Reading side-chain changes in a minibinder against a bacterial phosphatase

The target is a serine/threonine protein phosphatase from Rhodobacterales, or possibly one domain of it. Its site is a mostly helical surface of mixed charged and nonpolar residues.

Target sequence: MIRRLRKPSRRPVTEQDTDLPDSAHPPMAPEEPLCIIGDIHGCADLLENLSLKIAAEVDADTRIICVGDYVDRGDASAAVLRMLMEEATQPSSRLTCLAGNHEDMLVGFLDDPQQAGPRWLRYGGLQTLASFGLRGVSETMGGADLDRARDDLRAAMGAELEAWLRGLPLHVQSGNVAIVHAAADPELPILQQDRKVLLWGHAGFSRRPRADGIWVAHGHTVVPEIRQQGGRLAVDTGAYATGRLSAAIVGPEGTVRLVST

The starting binder, 89 residues long: MSRASRRSRYGLRGLLFVARQVRRRIEEEGLEELSDEELERRAIELFIEVLREKYGDELSDEEFERQIERMRRRVRRYGRLLVETLRSR

Structure prediction before any mutation:
């Protein structure tokens, strides 16, 4: 039987391309309760509000996972990073922060501002620099000014925050639920995924089912509401543009509750 | 390095743990039996108590009180939102 393709769409990929019935995957079955938070993009007030709601909604044994993209676009990236590092580094913490492509670009700027700077600054890096107190930077900044901006950013961040950022994992898994920033190649095991796929996406992610029964929770691609479809749990509700930062609470029995600002 | 400036934003850092500790105390002390108004007032007091326990050794008592006063509107909002969410469960 030939599958009928849906018409091409200019809307987010998750809306036009899932012919996959959700019943084709086993129910989600994490080994512990999960709370999965979507892209934050410098929205410290939204993260603050969501954190209070999460504290009321989930029990202490719940594992909390942020999917990446803490920086850029919004105006409070430094505050978001410091909030998350403080939470994640407590001895009893159950918070895991994944790297997103925006954290990868920030680290690339620290390493090689001449090569990485122009792209990152266009992707919202100016707002991140401003949040660390570096005003007067422009997208067209070049030469020695870029190197100086990098040195000033590194000094403002401090070694502890830089080391924490460089150490962020690219994925975690609990039971049959894998959590990544952007996507996973449906033809590869989760543990064999390419870094670029995990951070930036894969064309087959929304078009072909995984055969191994693994659910992939992810951000990166904005959806209007948290959506579980075709073995994917999309949690990025576009906090910077919409004012809505969202989390999915997934129980070991496969139930999903939604919390949002 | 401006330690005072970084410490004045410290309440945003660690909020989830602080809020979880406040919720835990509400449950352990049976405070959910209070009226909404009384629970909100007690939750605000608990936020200040937990913040003092977490960060008070870094500041003199006078400096801590100044930081709490600067955060007063925020701490009140924290207590209200926590209680509103607890009641909606």
């Amino acid at each position: 039987m030939i599958r009928r393709l849906r018409k091409p769409s200019r809307r987010p990929v998750t809306e036009q391309d899932t012919d996959l019935p959700d019943s084709a995957h086993p129910p989600m079955a994490p080994e512990e309760p999960l709370c999965i938070i979507g892209d934050i993009h410098g929205c410290a007030d939204l993260l603050e509000n969501l954190s209070l709601k999460i504290a009321a909604e989930v029990d202490a044994d719940t594992r909390i996972i942020c999917v990446g993209d803490y920086v850029d676009r919004g105006d409070a990236s430094a505050a978001v990073l410091r909030m998350l590092m403080e939470e994640a580094t407590q001895p009893s913490s159950r918070l895991t922060c994944l790297a997103g492509n925006h954290e990868d670009m920030l680290v690339g700027f620290l390493d090689d501002p001449q090569q990485a700077g122009p792209r990152w600054l266009r992707y919202g890096g100016l707002q991140t620099l401003a949040s660390f107190g570096l005003r007067g930077v422009s997208e067209t900044m070049g030469g020695a000014d870029l190197d100086r901006a990098r040195d000033d950013l590194r000094a403002a961040m401090g070694a502890e925050l830089e080391a924490w950022l460089r150490g962020l994992p690219l994925h975690v898994q609990s039971g049959n639920v894998a959590i990544v920033h952007a996507a996973a190649d449906p033809e590869l095991p989760i543990l064999q995924q390419d870094r670029k796929v995990l951070l930036w996406g894969h064309a087959g992610f929304s078009r072909r089912p995984r055969a191994d029964g693994i659910w992939v929770a992810h951000g990166h691609t904005v959806v209007p509401e948290i959506r579980q479809q075709g073995g994917r749990l999309a949690v990025d509700t576009g906090a910077y543009a919409t004012g809505r930062l969202s989390a999915a609470i997934v129980g070991p029995e496969g139930t999903v509750r939604l919390v949002s600002t | 390095m401006s330690r005072a400036s970084r410490r004045s934003r410290y309440g945003l850092r660690g909020l989830l743990f602080v809020a979880r500790q406040v919720r835990r105390r509400i449950e352990e002390e049976g405070l959910e039996e209070l009226s909404d108004e009384e629970l909100e007032r007690r939750a605000i007091e608990l936020f200040i108590e937990v913040l003092r326990e977490k960060y008070g050794d870094e500041l003199s008592d006078e400096e801590f009180e100044r930081q709490i006063e600067r955060m007063r509107r925020r701490v009140r909002r924290y207590g209200r939102l926590l209680v509103e969410t607890l009641r909606s469960r």

Every structure here, and every gain, loss or tie, is estimated by computation rather than measured.

What happens when the binder takes Tyr78→Phe/Thr85→Glu? Both lie in its fourth helix, where Tyr78 hydrogen-bonds to target Glu48 and touches Leu52, and Thr85 rests against target Lys53, Ala56 and Glu57. Predicted affinity falls sharply, and no reliable binding arrangement emerges. Losing the hydroxyl or placing an acid near target Glu57 could each be responsible.

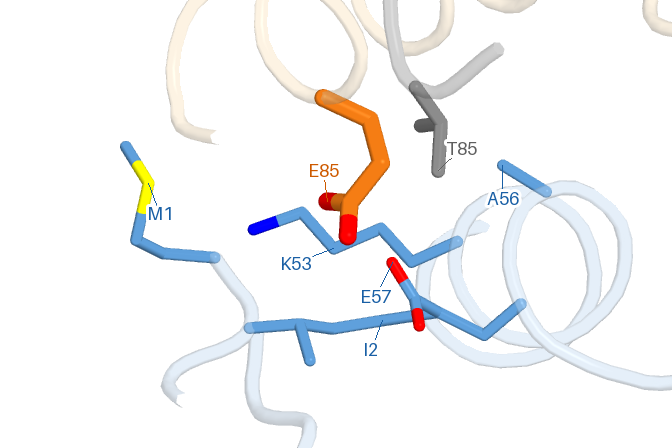
Thr85→Glu beside target Lys53, Ala56 and Glu57, with the old side chain gray, the new one orange and target residues blue. Throughout, dashed lines are the polar contacts of just the one model drawn; the text counts only contacts that most of the models share.

How does Phe17→Val/Leu82→Arg fare? Binder Phe17, in the second helix, touches target Gln90 and makes a backbone hydrogen bond to Glu87, while Leu82, in the fourth, meets target Ala56. The variant is predicted to bind far more weakly, and its placement is uncertain. A long, charged arginine may suit that small nonpolar contact poorly, though valine could also contribute.

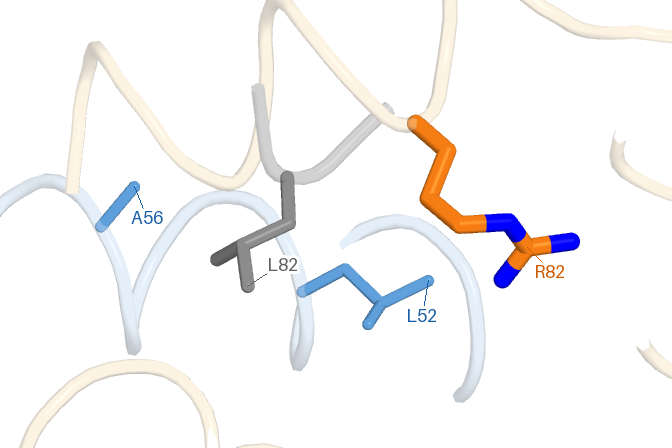
Leu82→Arg near target Leu52 and Ala56, overlaid on the earlier design's pose.

What does Arg20→Phe do alone? This second-helix arginine leans on target Ala55. Predicted affinity rises, making this the best design so far. The ring keeps that contact and reaches target Val58, Asp59 and Ala60, probably covering this junction of helix and loop better than a flexible, charged chain.

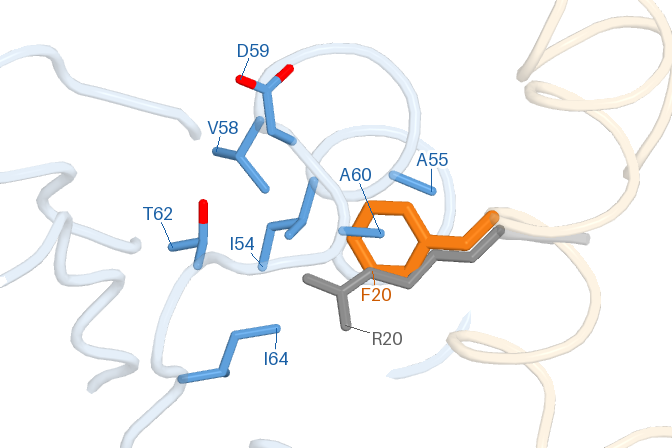
Arg20→Phe among target Ala55, Val58, Asp59 and Ala60.

With Phe20 carried forward, what follows from Arg23→His/Tyr78→His? Binder Arg23, in the second helix, hydrogen-bonds to the target backbone at Ala55, Ala56 and Val58 and forms a salt bridge with Asp59. Binder Tyr78 meets target Glu48 and Leu52. The pair is predicted to weaken binding greatly, leaving no dependable model of the complex. Histidine may be too short to replace either residue.

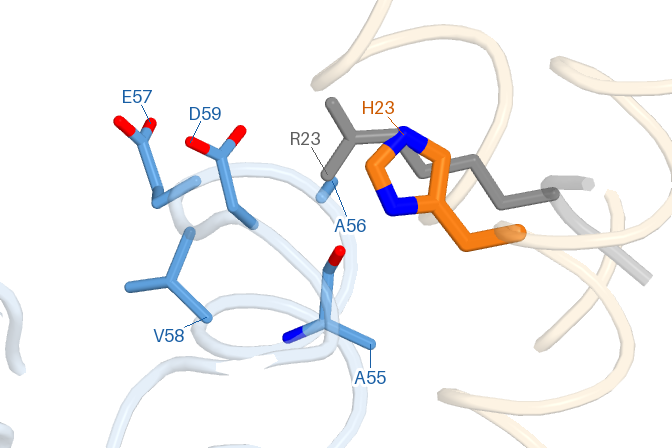
Arg23→His beside the target stretch from Ala55 to Asp59.

And Arg23→Glu/Ser88→Arg? Binder Arg23 holds the same polar network, while Ser88, late in the fourth helix, only grazes target Ile2 and Arg3. There is a steep fall in predicted affinity, and the binder cannot be placed with confidence. Glutamate cannot donate arginine's hydrogen bonds and may repel target Asp59, although its effect is not isolated.

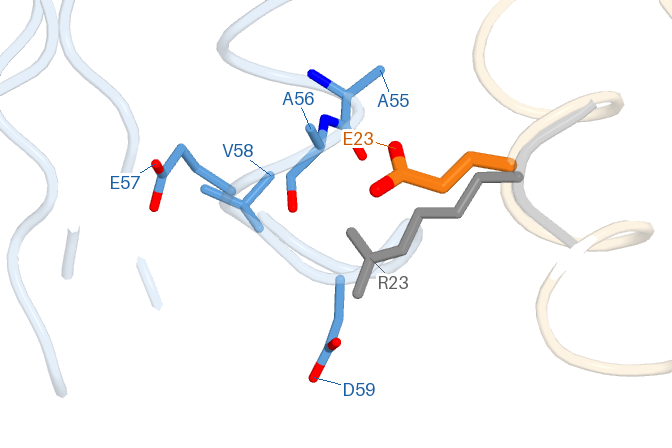
Arg23→Glu near target Ala55, Ala56 and Asp59, superimposed on the earlier design's pose.

Where does Gly14→Asp/Arg23→Leu lead? Binder Gly14 sits in a loop, just brushing target Glu86, Glu87 and Gln90, and binder Arg23 again starts with its hydrogen bonds and salt bridge. This design is predicted to bind much more weakly. Leu23 touches target Ala55 and Ala56 without those polar links, Asp14 lies near the like-charged target Glu87, and binder Leu82 and Leu86 lose target Ala56. Repulsion and lost contacts may both matter.

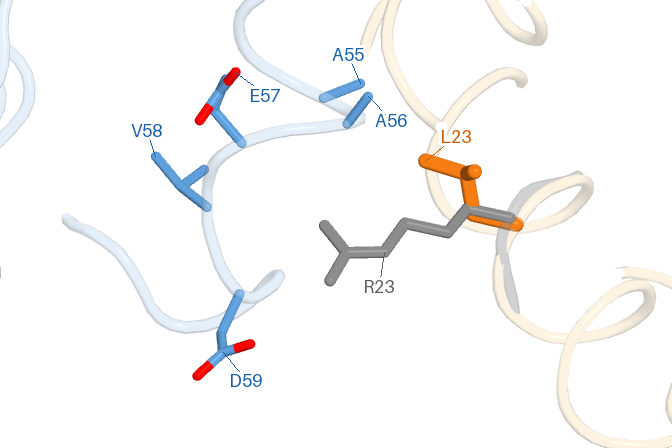
Arg23→Leu with target Ala55, Ala56, Val58 and Asp59.

What comes of Gly11→Asn/Ser88→Trp? The binder's loop residue Gly11 skims target Glu48, and its Ser88 skims target Ile2 and Arg3. Predicted affinity falls. Neither replacement finds a lasting partner on the target, so the contacts offer little explanation.

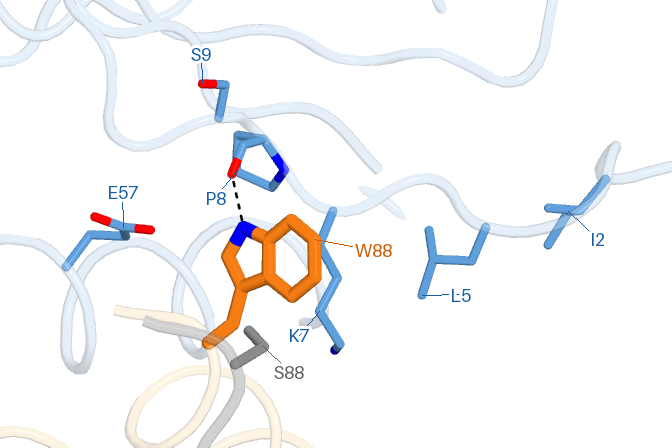
Ser88→Trp with target Ile2, Leu5, Pro8 and Glu57.

How does the design respond to Leu16→Phe/Leu82→Val? Binder Leu16, opening the second helix, contacts target Ser51, Ile54, Ala55 and Glu87, and binder Leu82 contacts target Ala56. The changes are predicted to strengthen binding, and both are kept. Phe16 retains a backbone hydrogen bond to target Glu87 and reaches Ile37, Ile64 and Leu95, while Val82 meets target Leu52. The binder also shifts: its Arg7 and Arg13 form salt bridges with target Glu86 and Asp45, respectively, and its Leu15 loses several contacts. Better filling of a hydrophobic pocket is plausible, but neither change can take sole credit.

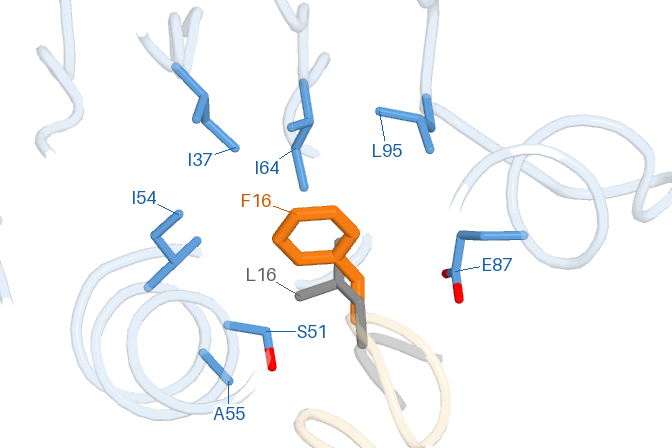
Leu16→Phe amid target Ile37, Ser51, Ile64, Glu87 and Leu95.

What about Lys54→Asn, in the binder's third helix? In the best design so far, this lysine makes only glancing contact with target Glu86. Predicted affinity falls a long way. Asn54 has no stable target contact, and the binder moves, gaining a salt bridge from its Arg6 to target Glu160 but losing the one from its Arg13 to target Asp45. Lysine may help position the binder through longer-range attraction, though its direct contact hardly explains so large a loss.

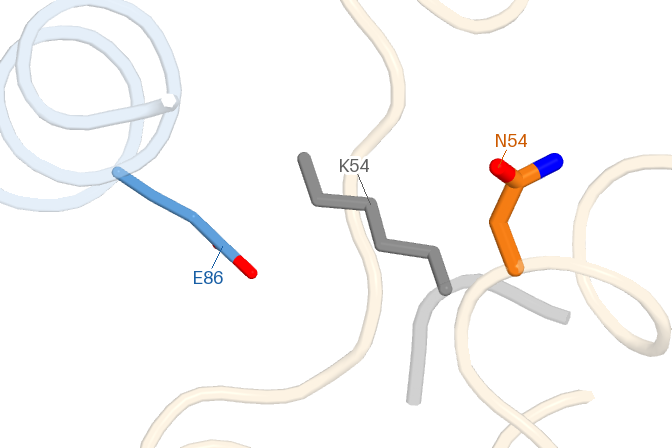
Lys54→Asn and target Glu86.

Which way does Arg6→Met/Phe16→His go? Binder Arg6, in the first helix, lies against the like-charged target Arg82, and binder Phe16 occupies the pocket of target Ile37, Ile64 and Leu95. Binding is predicted to weaken severely, with no trustworthy arrangement to inspect. A smaller, more polar ring in the pocket probably costs more than any relief from repulsion repays.

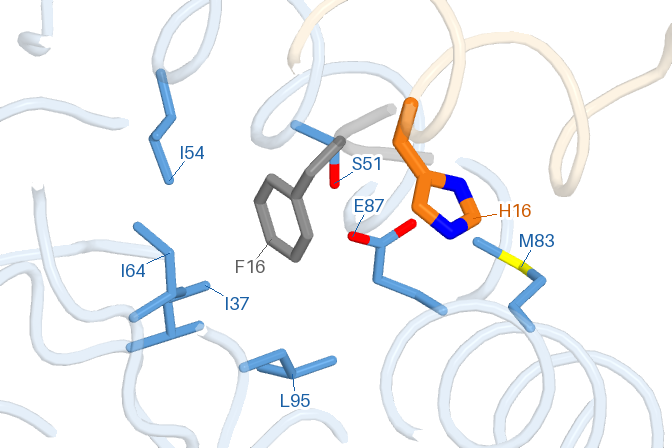
Phe16→His among target Ile37, Ile64, Glu87 and Leu95.

What should we expect from Phe17→Tyr/Arg23→Leu? Binder Phe17 hydrogen-bonds through its backbone to target Glu87, and binder Arg23 now only brushes target Ala55 and Ala56. The variant is predicted to bind more tightly and becomes the best design so far. Tyr17 keeps the backbone bond, and Leu23 settles against target Leu52, Ala55 and Ala56. The same leucine accompanied a large loss earlier, but then it replaced a well-connected arginine and came with Asp14. Its value seems to depend on the binder's position, the accompanying change, or both.

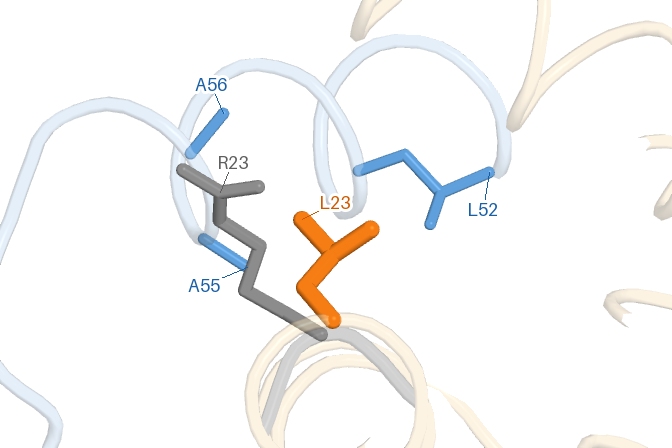
Arg23→Leu beside target Leu52, Ala55 and Ala56.

What is the effect of Tyr55→Lys/Arg77→Glu? Binder Tyr55, in the third helix, hydrogen-bonds to target Glu86, and Arg77, in the fourth, forms a salt bridge with target Asp45. Predicted affinity holds about level, and the changes are not kept. Lys55 forms a salt bridge with target Glu86, Glu77 has no steady partner, and binder Arg13 and Arg74 gain contacts around target Asp45, Glu48 and Asn49. The gains may offset the lost bridge.

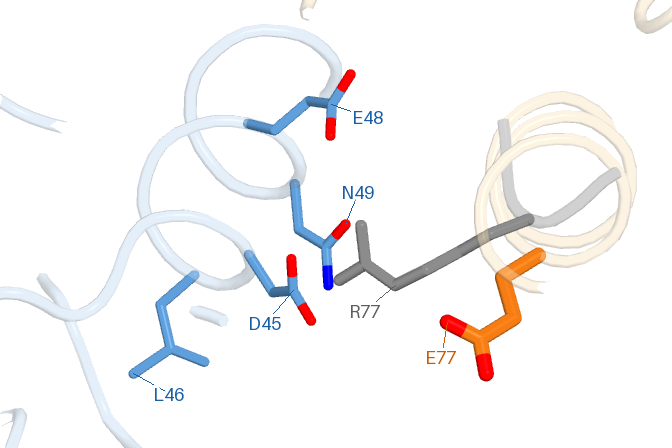
Arg77→Glu with target Asp45, Glu48 and Asn49.

What does Phe16→Glu/Thr85→Trp bring? Binder Phe16 sits among target Ile37, Ile64 and Leu95, and binder Thr85 touches target Lys53. Predicted affinity falls steeply, and the modelled complex is too uncertain to read. Burying an acid in a nonpolar pocket beside target Glu87 is a likely cause, though the bulky tryptophan may contribute.

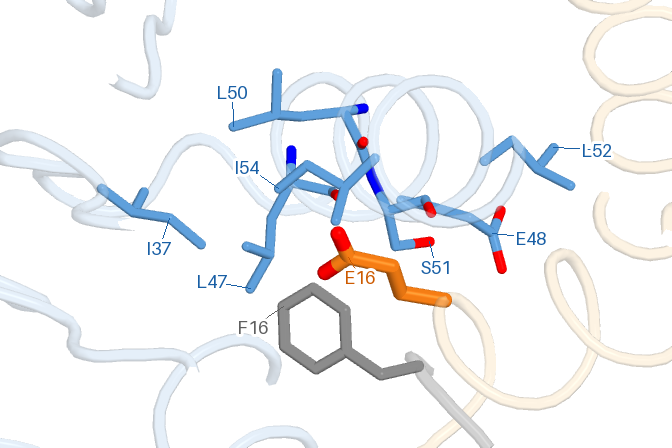
Phe16→Glu near target Ile37, Ser51 and Ile54, overlaid on the earlier design's pose.

How does Leu15→Ile/Arg77→Asn compare? The binder's loop residue Leu15 rests on target Leu47, Ser51 and Met83, while its Arg77 pairs with target Asp45. Predicted binding is essentially unchanged, so the best design so far stands. Ile15 adds contacts with target Glu48 and Glu87, including a backbone hydrogen bond to the latter, while Asn77 loses hold of the target. Together with the Glu77 round, this suggests that the Arg77 bridge is replaceable.

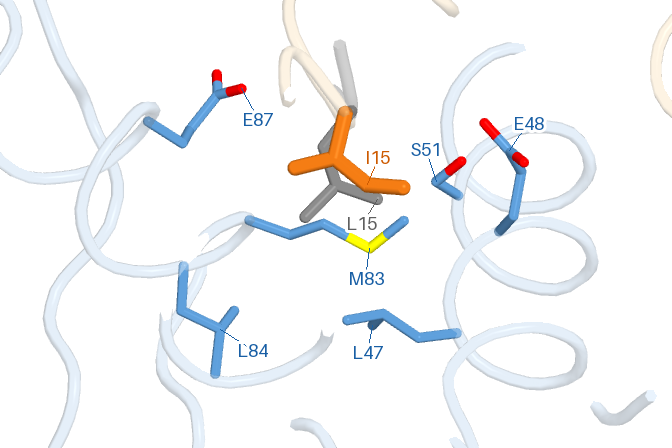
Leu15→Ile with target Leu47, Glu48, Ser51, Met83 and Glu87.

What follows from Ala4→Ser/Tyr78→Phe? Binder Ala4, in the first helix, has no lasting target contact, and binder Tyr78 lies against target Glu48 and Leu52. The variant is predicted to bind more weakly. Ser4 also finds no partner, and Phe78 keeps only target Leu52, suggesting that the tyrosine hydroxyl helps engage target Glu48.

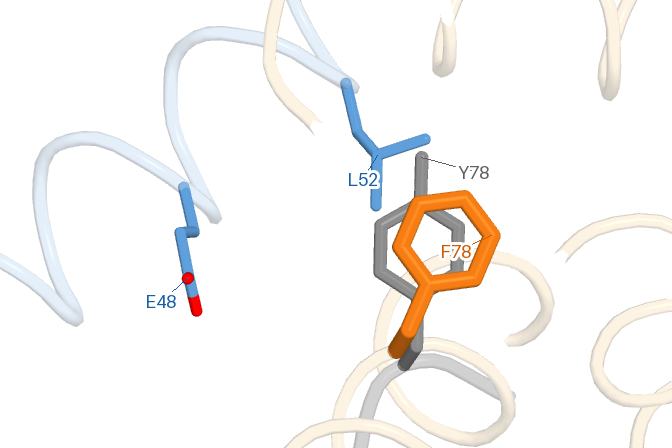
Tyr78→Phe beside target Glu48 and Leu52.

The best design overall carries Leu16→Phe/Phe17→Tyr/Arg20→Phe/Arg23→Leu/Leu82→Val. It is predicted to bind far more tightly than the start, with a confidently modelled interface.

Final sequence: MSRASRRSRYGLRGLFYVAFQVLRRIEEEGLEELSDEELERRAIELFIEVLREKYGDELSDEEFERQIERMRRRVRRYGRLVVETLRSR

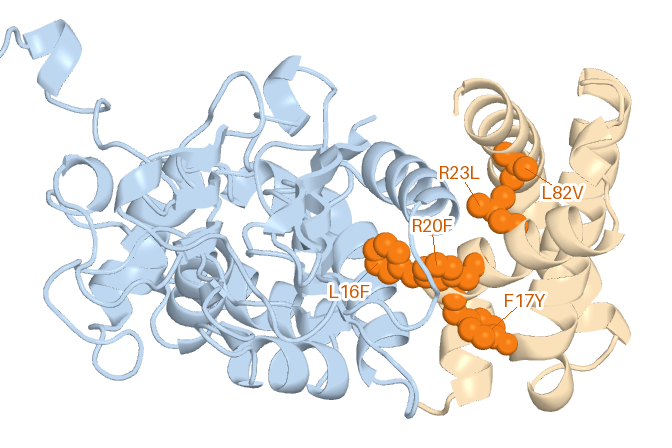
The whole final complex, with the target pale blue, the binder pale orange and side chains that differ from the start as orange spheres.

The predictions favor a binder with a nonpolar core: Phe16 in the pocket of target Ile37, Ile64 and Leu95, Phe20 over target Ala55 to Ala60, and Leu23 and Val82 around target Leu52. Only Phe20's benefit is shown on its own. Around that core, they favor backbone hydrogen bonds from positions 16 and 17 to target Glu87, tyrosine at 78 beside target Glu48, and lysine at 54 near target Glu86, while position 77 appears tolerant. Judging from paired changes, they disfavor polar or charged side chains at 16, arginine at 82, and acids at 14, 23 or 85, close to the target's own acidic residues.